Client: The target is a bacterial CoA-binding domain-containing protein, possibly just one domain of it.

Target sequence: METVAVVGASPLKDRYSNKAINMLNEYGHTPVPIAFKHKTIEGETVYQGLSDIPHPIDTVTMYVGVPRQEKIIKDILALKPKRVIFNPNTENPAVYDRLRSAGIQVQEACTLVLLKTNQY

Starting nanobody, numbered sequentially along the chain: QVKLEESGGGLVQAGGSLRLSCAASGRTDSINKMGWFRQTPGKERELVAAIISKVGRTHYADSVKGRFTISRDNAKSTVYLQMNSLKPEDTAVYYCAARERGSYPLYWGPGTQVTVSS

Modelled complex:
């Protein structure tokens, strides 16, 4: 049971990041949406950046593409979660060695698939 | 806002059974998860079992799988922990906890002692 930052969260129910928030809750985790807009998404408090979260984070699940990741990676290194999951179309191999050297597990996977298959 | 009260703790011999109850009162409609933690002196609280209010999915610590069962009364905000095949290492203070959606801190009950004698 983890606290999970969802970077690139959306209130739109057909988006994978929105489905991830609901499925994380369903599986007993605590989703923490990160988005530029909105005060709540799926009943959860939204933060504008990882640095704004007032508590520890176990896992970061990435739903933004590489061009938007530069500051997010810096914030992840400061946050020091146990793991970062790069969902499809968010993969950024150029940063994986930096993350791993900081003691952060890196995983390329669909978060929904990990949850559904009990591999999370 | 939300108040949790445990009952059902006590002393039992190894191999025995106990059933814990947790009644939630107050503003309970936003609670999305309830469960049980336990703590021995000098250690952090550990999750024992949880039930997800929306879908009824359950989760158990590996050390209690197959021995403990969490359930709830959907007509009332009451959660139960059936504890079978108790072992001395199950001795702890058992706390009911509830999570409100949109909030990080859990609501906690005062705790109930469970003591399993060998």
């Amino acid at each position: 049971m983890e606290t999970v930052a969802v970077v690139g969260a959306s209130p739109l129910k057909d988006r994978y990041s929105n489905k991830a928030i609901n499925m994380l809750n369903e599986y007993g985790h605590t989703p923490v949406p990160i988005a530029f807009k909105h005060k709540t998404i799926e009943g959860e408090t939204v933060y504008q950046g990882l640095s704004d979260i007032p508590h520890p984070i176990d896992t970061v699940t990435m739903y933004v593409g590489v061009p938007r990741q530069e500051k997010i990676i810096k914030d992840i290194l400061a946050l020091k979660p146990k793991r970062v999951i790069f969902n499809p179309n968010t993969e950024n191999p150029a940063v994986y060695d930096r993350l791993r050297s900081a003691g952060i597990q890196v995983q390329e996977a669909c978060t929904l698939v990990l949850l559904k298959t009990n591999q999370y | 806002q939300v108040k949790l009260e445990e009952s059902g703790g006590g002393l039992v011999q190894a191999g025995g059974s106990l059933r814990l109850s947790c009644a939630a009162s107050g503003r309970t409609d936003s609670i999305n998860k309830m469960g049980w933690f336990r703590q021995t002196p000098g250690k952090e609280r550990e999750l024992v079992a949880a039930i997800i209010s929306k879908v009824g999915r359950t989760h158990y610590a590996d050390s209690v799988k197959g021995r403990f069962t969490i359930s709830r009364d959907n007509a009332k905000s009451t959660v139960y922990l059936q504890m079978n095949s108790l072992k001395p290492e199950d001795t702890a203070v058992y706390y009911c906890a509830a999570r409100e959606r949109g909030s990080y801190p859990l609501y906690w009950g005062p705790g109930t002692q469970v003591t399993v004698s060998s």

Consultant: Every structure and effect discussed here is a prediction, and none rests on a binding measurement.

Client: The first design is I52->V/E100->P. In the binder, I52 of CDR2 lies against the target's E26 and G28, while E100 of CDR3 has no steady contact. What happens?

Consultant: The pair is predicted to be advantageous and is carried forward. V52 touches only E26, and P100 makes no lasting contact, but the binder's R101 gains a hydrogen bond to target N22 and packs against N25. Proline may stiffen CDR3, though neither mutation can be credited alone.

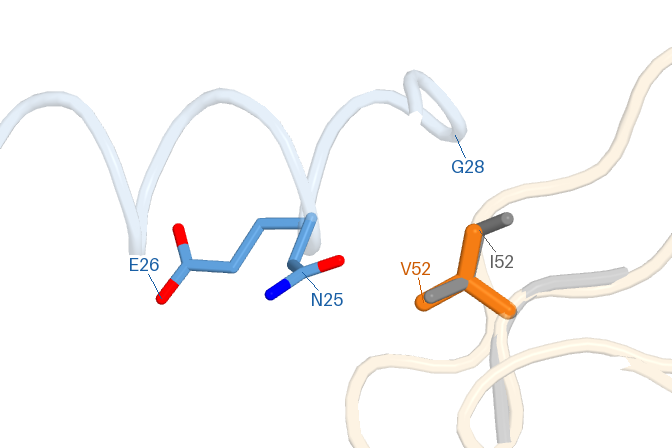
I52->V near target N25, E26 and G28, with the old side chain gray, the new one orange and target residues blue. Here and below, any dashes link polar atoms that lie close in one sampled model; some don't hold up in repeat predictions, and the text doesn't count them.

Client: Next is S53->L, at a CDR2 position with no steady hold on the target.

Consultant: This is predicted to be advantageous, so L53 joins the best design so far. Leucine makes no steady contact either, leaving the gain unexplained.

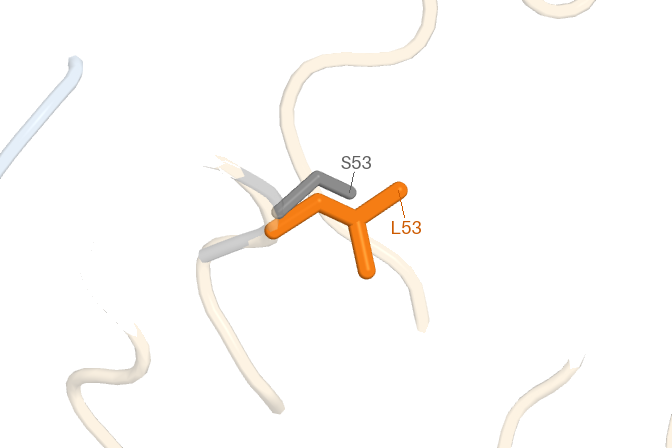
S53->L, with no target residue near enough to draw.

Client: What about V55->S? This CDR2 valine rests against E26 in the target's helix.

Consultant: It is predicted to be severely damaging. Serine hydrogen-bonds to the E26 backbone, but the binder's R57 loses its own bond there, and R101 loses contact with target G43. The new polar contact seems a poor exchange for valine's packing and the arginine's bond.

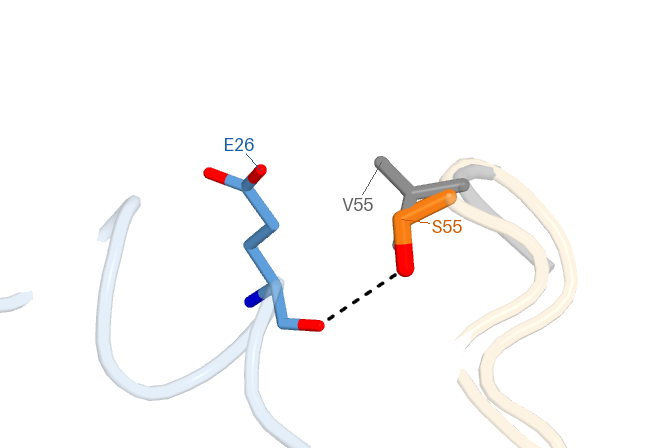
V55->S beside target E26.

Client: And A50->W/H59->L? Both CDR2 residues touch the target's M1.

Consultant: Together they are predicted to be damaging, and both are dropped. Each still touches M1, and W50 also packs on target G28 and bonds to its backbone. The binder's K33 trades its G28 bond for bonds to target N25 and the H29 backbone, while binder N32 stops packing on N25. The bulky tryptophan may displace CDR1, but its effect cannot be separated from leucine's.

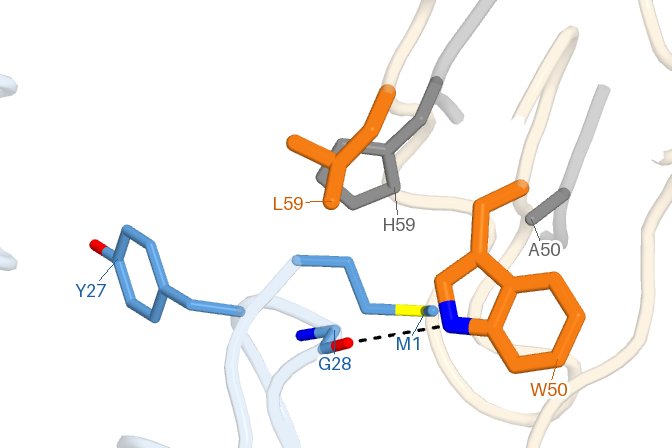
A50->W/H59->L with target M1, Y27 and G28.

Client: R57 in CDR2 bonds to the backbone of target E26 and lies against Y27. How does R57->N fare?

Consultant: The mutation is predicted to be very damaging, with no reliable binding arrangement emerging. Asparagine can donate hydrogen bonds, but probably lacks the reach to make this one while covering Y27.

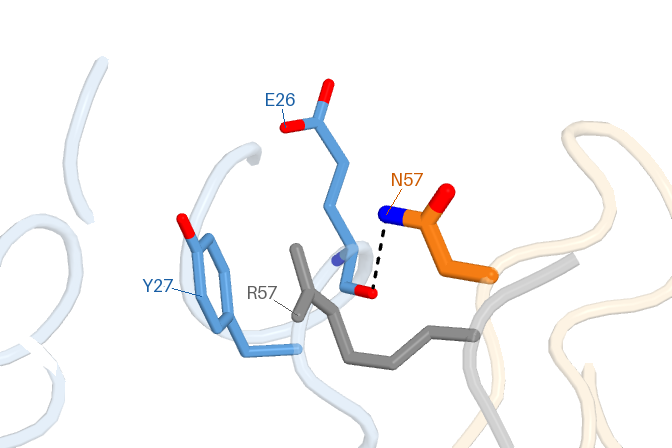
R57->N beside target E26 and Y27.

Client: Consider N32->D/Y104->F. N32 in CDR1 bonds to and packs against target N25, and Y104 in CDR3 touches target T3 and H55.

Consultant: That design is predicted to be damaging. D32 sits near the like charge of target E44, and F104 keeps only H55. The binder's R99 stops packing on target T30, although K33 gains a bond to the target's H29 backbone. Repulsion and lost packing are both plausible causes.

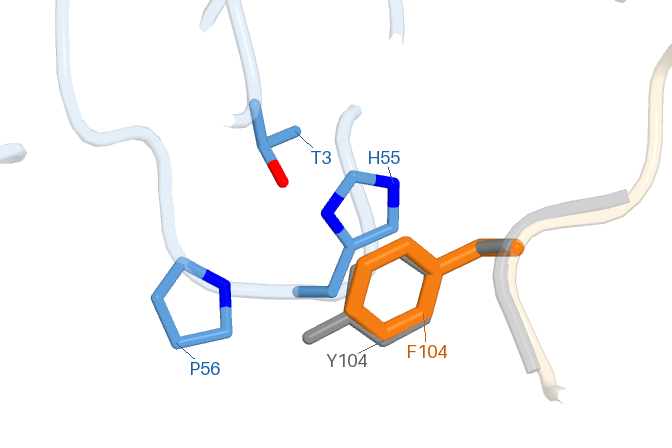
Y104->F with target T3, H55 and P56.

Client: What does V52->Y do, where the binder's valine touches target E26?

Consultant: It is predicted to be strongly damaging, and the complex can no longer be modelled with confidence. A large ring may not fit where isoleucine and valine do.

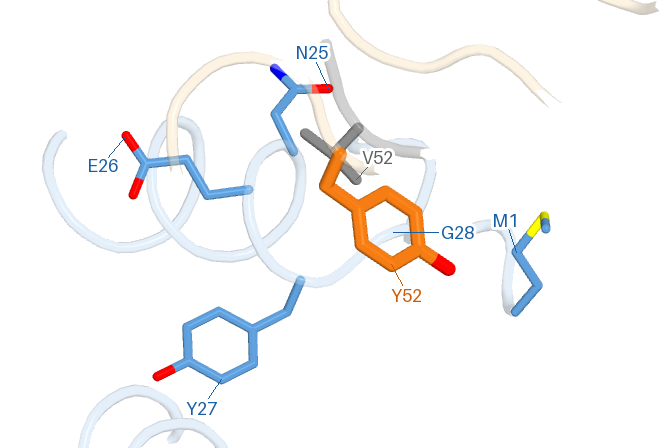
V52->Y with target M1, N25, E26, Y27 and G28.

Client: Now R101->K. This CDR3 arginine lies along target N25, G43 and E44, and bonds to the E42 backbone.

Consultant: Lysine is predicted to be tolerated, with no real change, so the best design so far keeps arginine. K101 preserves the E42 bond and the packing on G43 and E44, though not on N25. A long, positive side chain seems to suit this acidic loop.

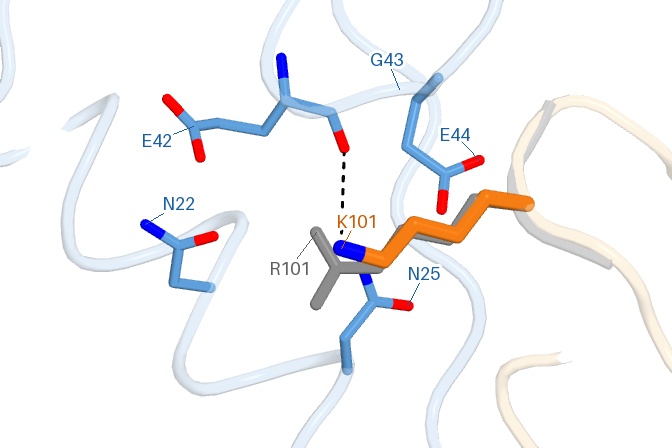
R101->K with target N22, N25, E42, G43 and E44.

Client: P105 in CDR3 has no lasting target contact. What comes of P105->F?

Consultant: It is predicted to be severely damaging, leaving the nanobody's placement uncertain. No lost contact explains this, but proline may help shape CDR3.

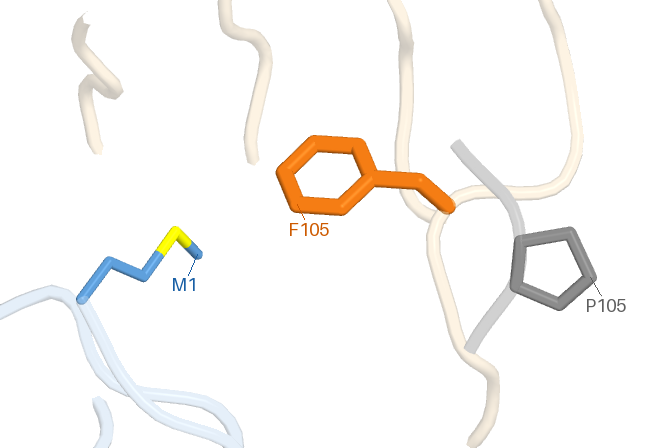
P105->F near target M1.

Client: And L106->D, at the neighboring binder position, also without steady contact?

Consultant: This too is predicted to be very damaging, with no dependable complex. The contacts offer no reason; perhaps leucine supports the loop through hydrophobic packing that aspartate cannot supply.

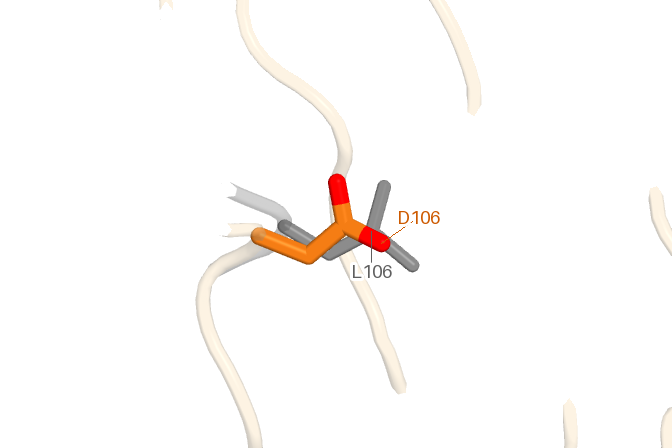
L106->D, with no target residue within drawing range.

Client: Take N32->D/G102->W. Binder N32 holds target N25, while G102 in CDR3 bonds backbone to backbone with target G43 and also uses its main chain to bond to E44 and T45.

Consultant: The combination is predicted to be strongly damaging, and no convincing arrangement is found. Tryptophan may crowd the close backbone pairing. The earlier design with D32 still docks, which casts suspicion on W102 without isolating it.

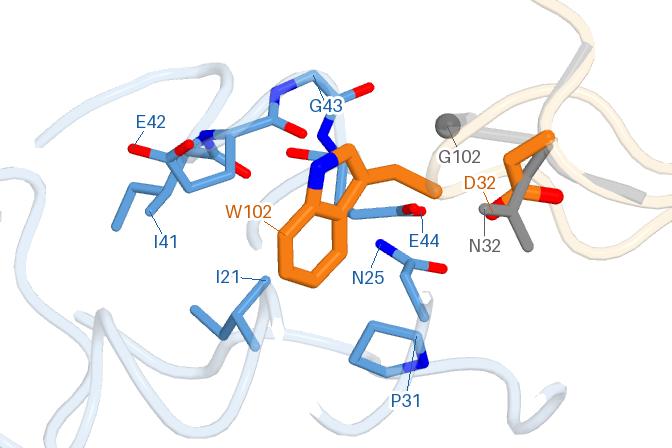
N32->D/G102->W overlaid on the earlier design's pose, near target N25, P31, E42, G43 and E44.

Client: What about G102->R alone, at that same backbone contact with target G43, E44 and T45?

Consultant: Arginine is predicted to be severely damaging, with no trustworthy docking. Its charge might suit the acidic loop, but the position apparently needs glycine's small size or backbone freedom.

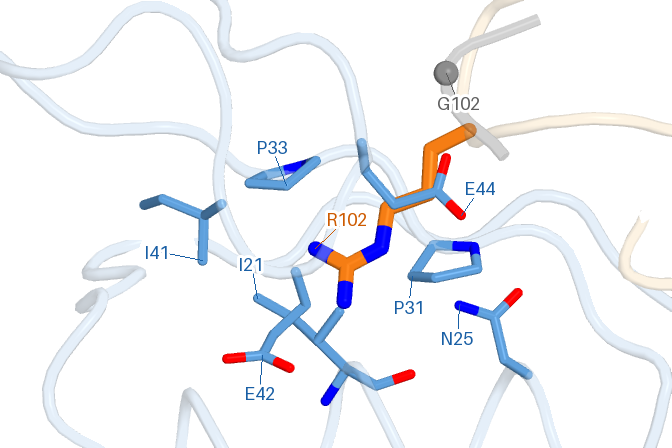
G102->R overlaid on the earlier design's pose, near target N25, P31, E42 and E44.

Client: Then R101->A, replacing the binder side chain that spans target N25 and E42 through E44?

Consultant: It is predicted to be highly damaging, and the binding mode becomes uncertain. Since lysine is tolerated, what alanine lacks is probably length, positive charge or both.

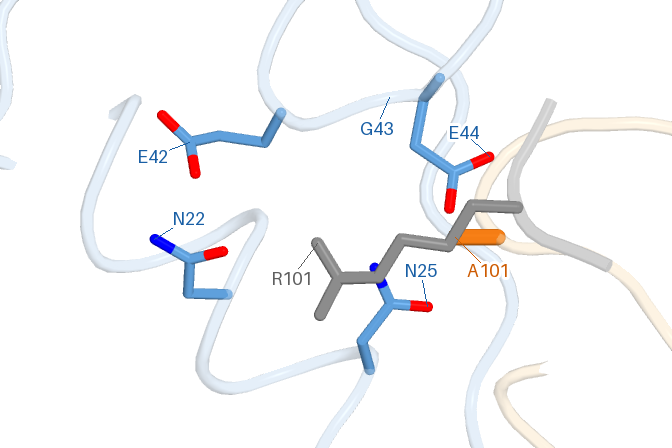
R101->A overlaid on the earlier design's pose, with target N22, N25, E42, G43 and E44.

Client: How does G102->P affect the binder, given glycine's main-chain bonds to target G43, E44 and T45?

Consultant: Proline is predicted to be very damaging, yielding no credible complex. It has no backbone NH to donate and restricts the chain's angles, which fits a need for glycine here.

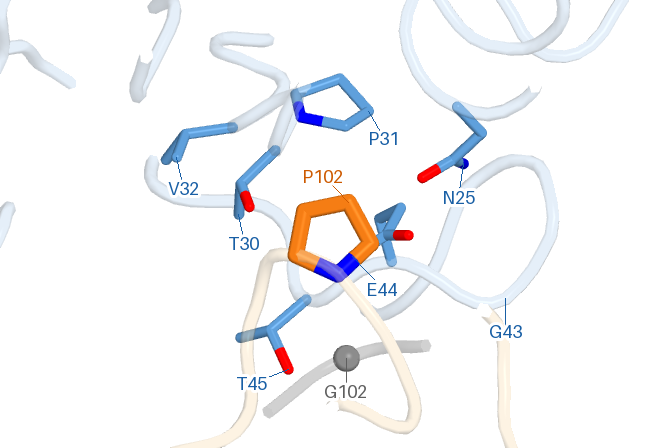
G102->P overlaid on the earlier design's pose, near target P31, G43, E44 and T45.

Client: And K33->G/G102->P? K33 in CDR1 touches target M1 and G28 and bonds to the G28 backbone, while G102 pairs with the target's loop as before.

Consultant: The pair is predicted to be severely damaging, again without a reliable placement. P102 does that by itself, so this says little about G33.

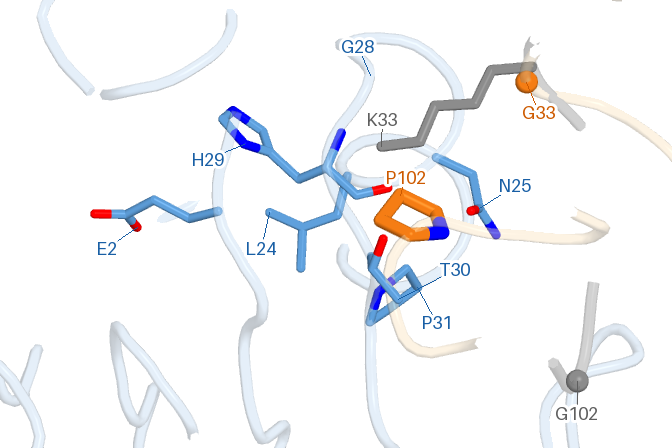
K33->G/G102->P overlaid on the earlier design's pose, near target N25, G28, H29, T30 and P31.

Client: What of K33->T, replacing that same lysine against target M1 and G28?

Consultant: Threonine is predicted to be advantageous and enters the best design so far. It only grazes M1 and G28, but the binder's N32 gains a bond to the target's N25 backbone, and R99 gains one to target T30. The shorter side chain may let these neighbors settle more favorably.

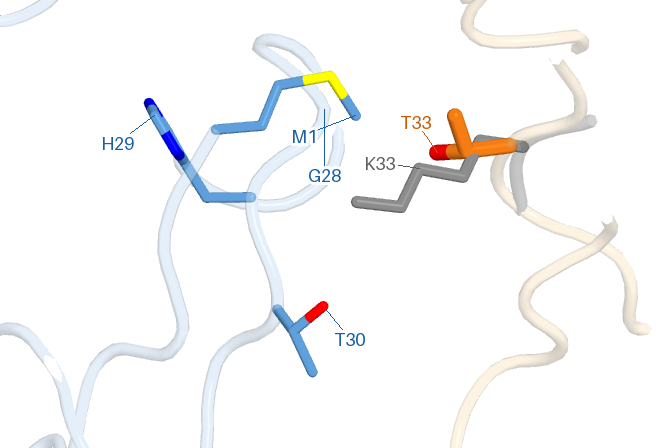
K33->T with target M1, G28, H29 and T30.

Client: With T33 in place, how does V52->Y fare? The binder's valine still touches target E26.

Consultant: Once more it is predicted to be strongly damaging, with no confidently placed binder. Shortening residue 33 apparently does not make room for the ring.

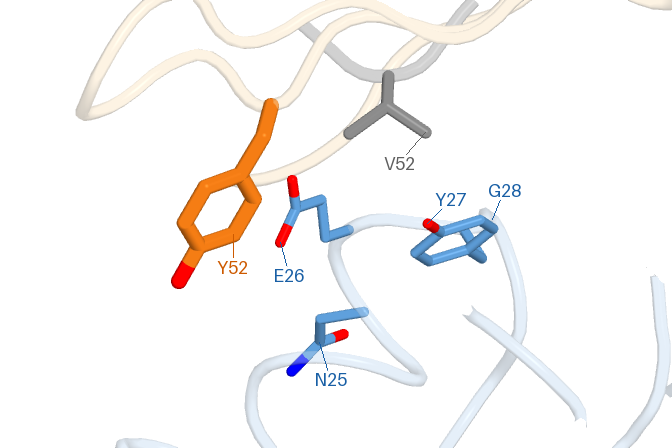
V52->Y with target N25, E26, Y27 and G28.

Client: R99 in CDR3 bonds to target N25 and T30, packs on T30 and forms a salt bridge with E44. What does R99->Q do?

Consultant: It is predicted to be severely damaging, and no dependable arrangement remains. Shorter and neutral, glutamine cannot form the salt bridge and probably cannot link the target's helix, strand and loop as arginine does.

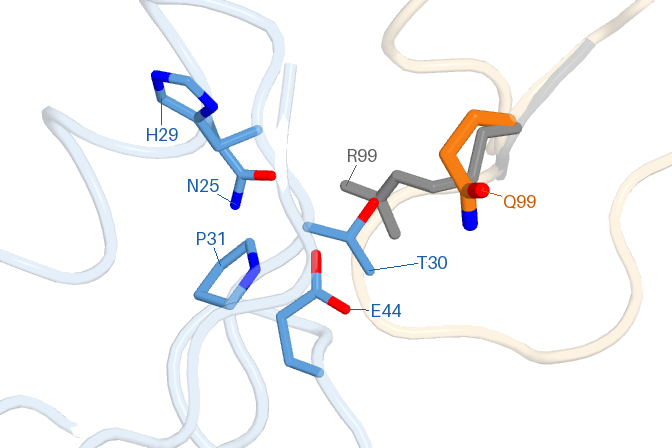
R99->Q overlaid on the earlier design's pose, with target N25, H29, T30, P31 and E44.

Client: And N32->K? The binder's asparagine now packs against target N25 and bonds to its backbone.

Consultant: Lysine is predicted to be very damaging, leaving the docking unresolved. Target E44 is nearby, but opposite charge is apparently not enough. With aspartate also appearing only in poorer designs, a compact, neutral amide seems the better fit.

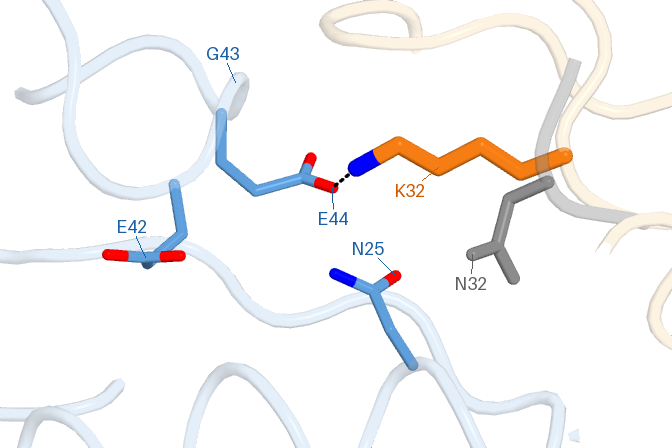
N32->K with target N25, E42, G43 and E44.

Client: Which design is best overall?

Consultant: The one carrying K33->T/I52->V/S53->L/E100->P. It is predicted to be strongly advantageous relative to the start, and its interface is modelled with confidence.

Final sequence: QVKLEESGGGLVQAGGSLRLSCAASGRTDSINTMGWFRQTPGKERELVAAIVLKVGRTHYADSVKGRFTISRDNAKSTVYLQMNSLKPEDTAVYYCAARPRGSYPLYWGPGTQVTVSS

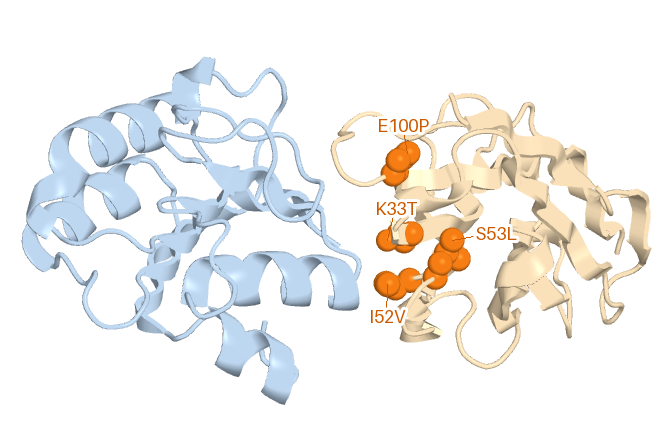
The whole final complex, with the target pale blue, the binder pale orange and side chains that differ from the start as orange spheres.

Client: So what does this target want from a binder?

Consultant: At the target's acidic loop, E42 through T45, the predictions favor three CDR3 features: arginine at 99 to pair with E44 and reach N25 and T30, arginine or lysine at 101, and glycine at 102 for backbone pairing. Along the target's helix, they favor the binder's neutral N32 against N25, compact, nonpolar V52 and V55 against E26, and the long R57 reaching the E26 backbone and Y27. Binder A50 and H59 cover target M1, and Y104 covers T3 and H55, though these are changed only in pairs.

The predictions also favor threonine over lysine at binder position 33, and keeping L53, P105 and L106 despite their lack of steady contact. They argue against tyrosine at 52, serine at 55, a charge at 32, replacing G102, and short, neutral residues at 57, 99 or 101. A new hydrogen bond is no assurance of a better design when it displaces an existing one.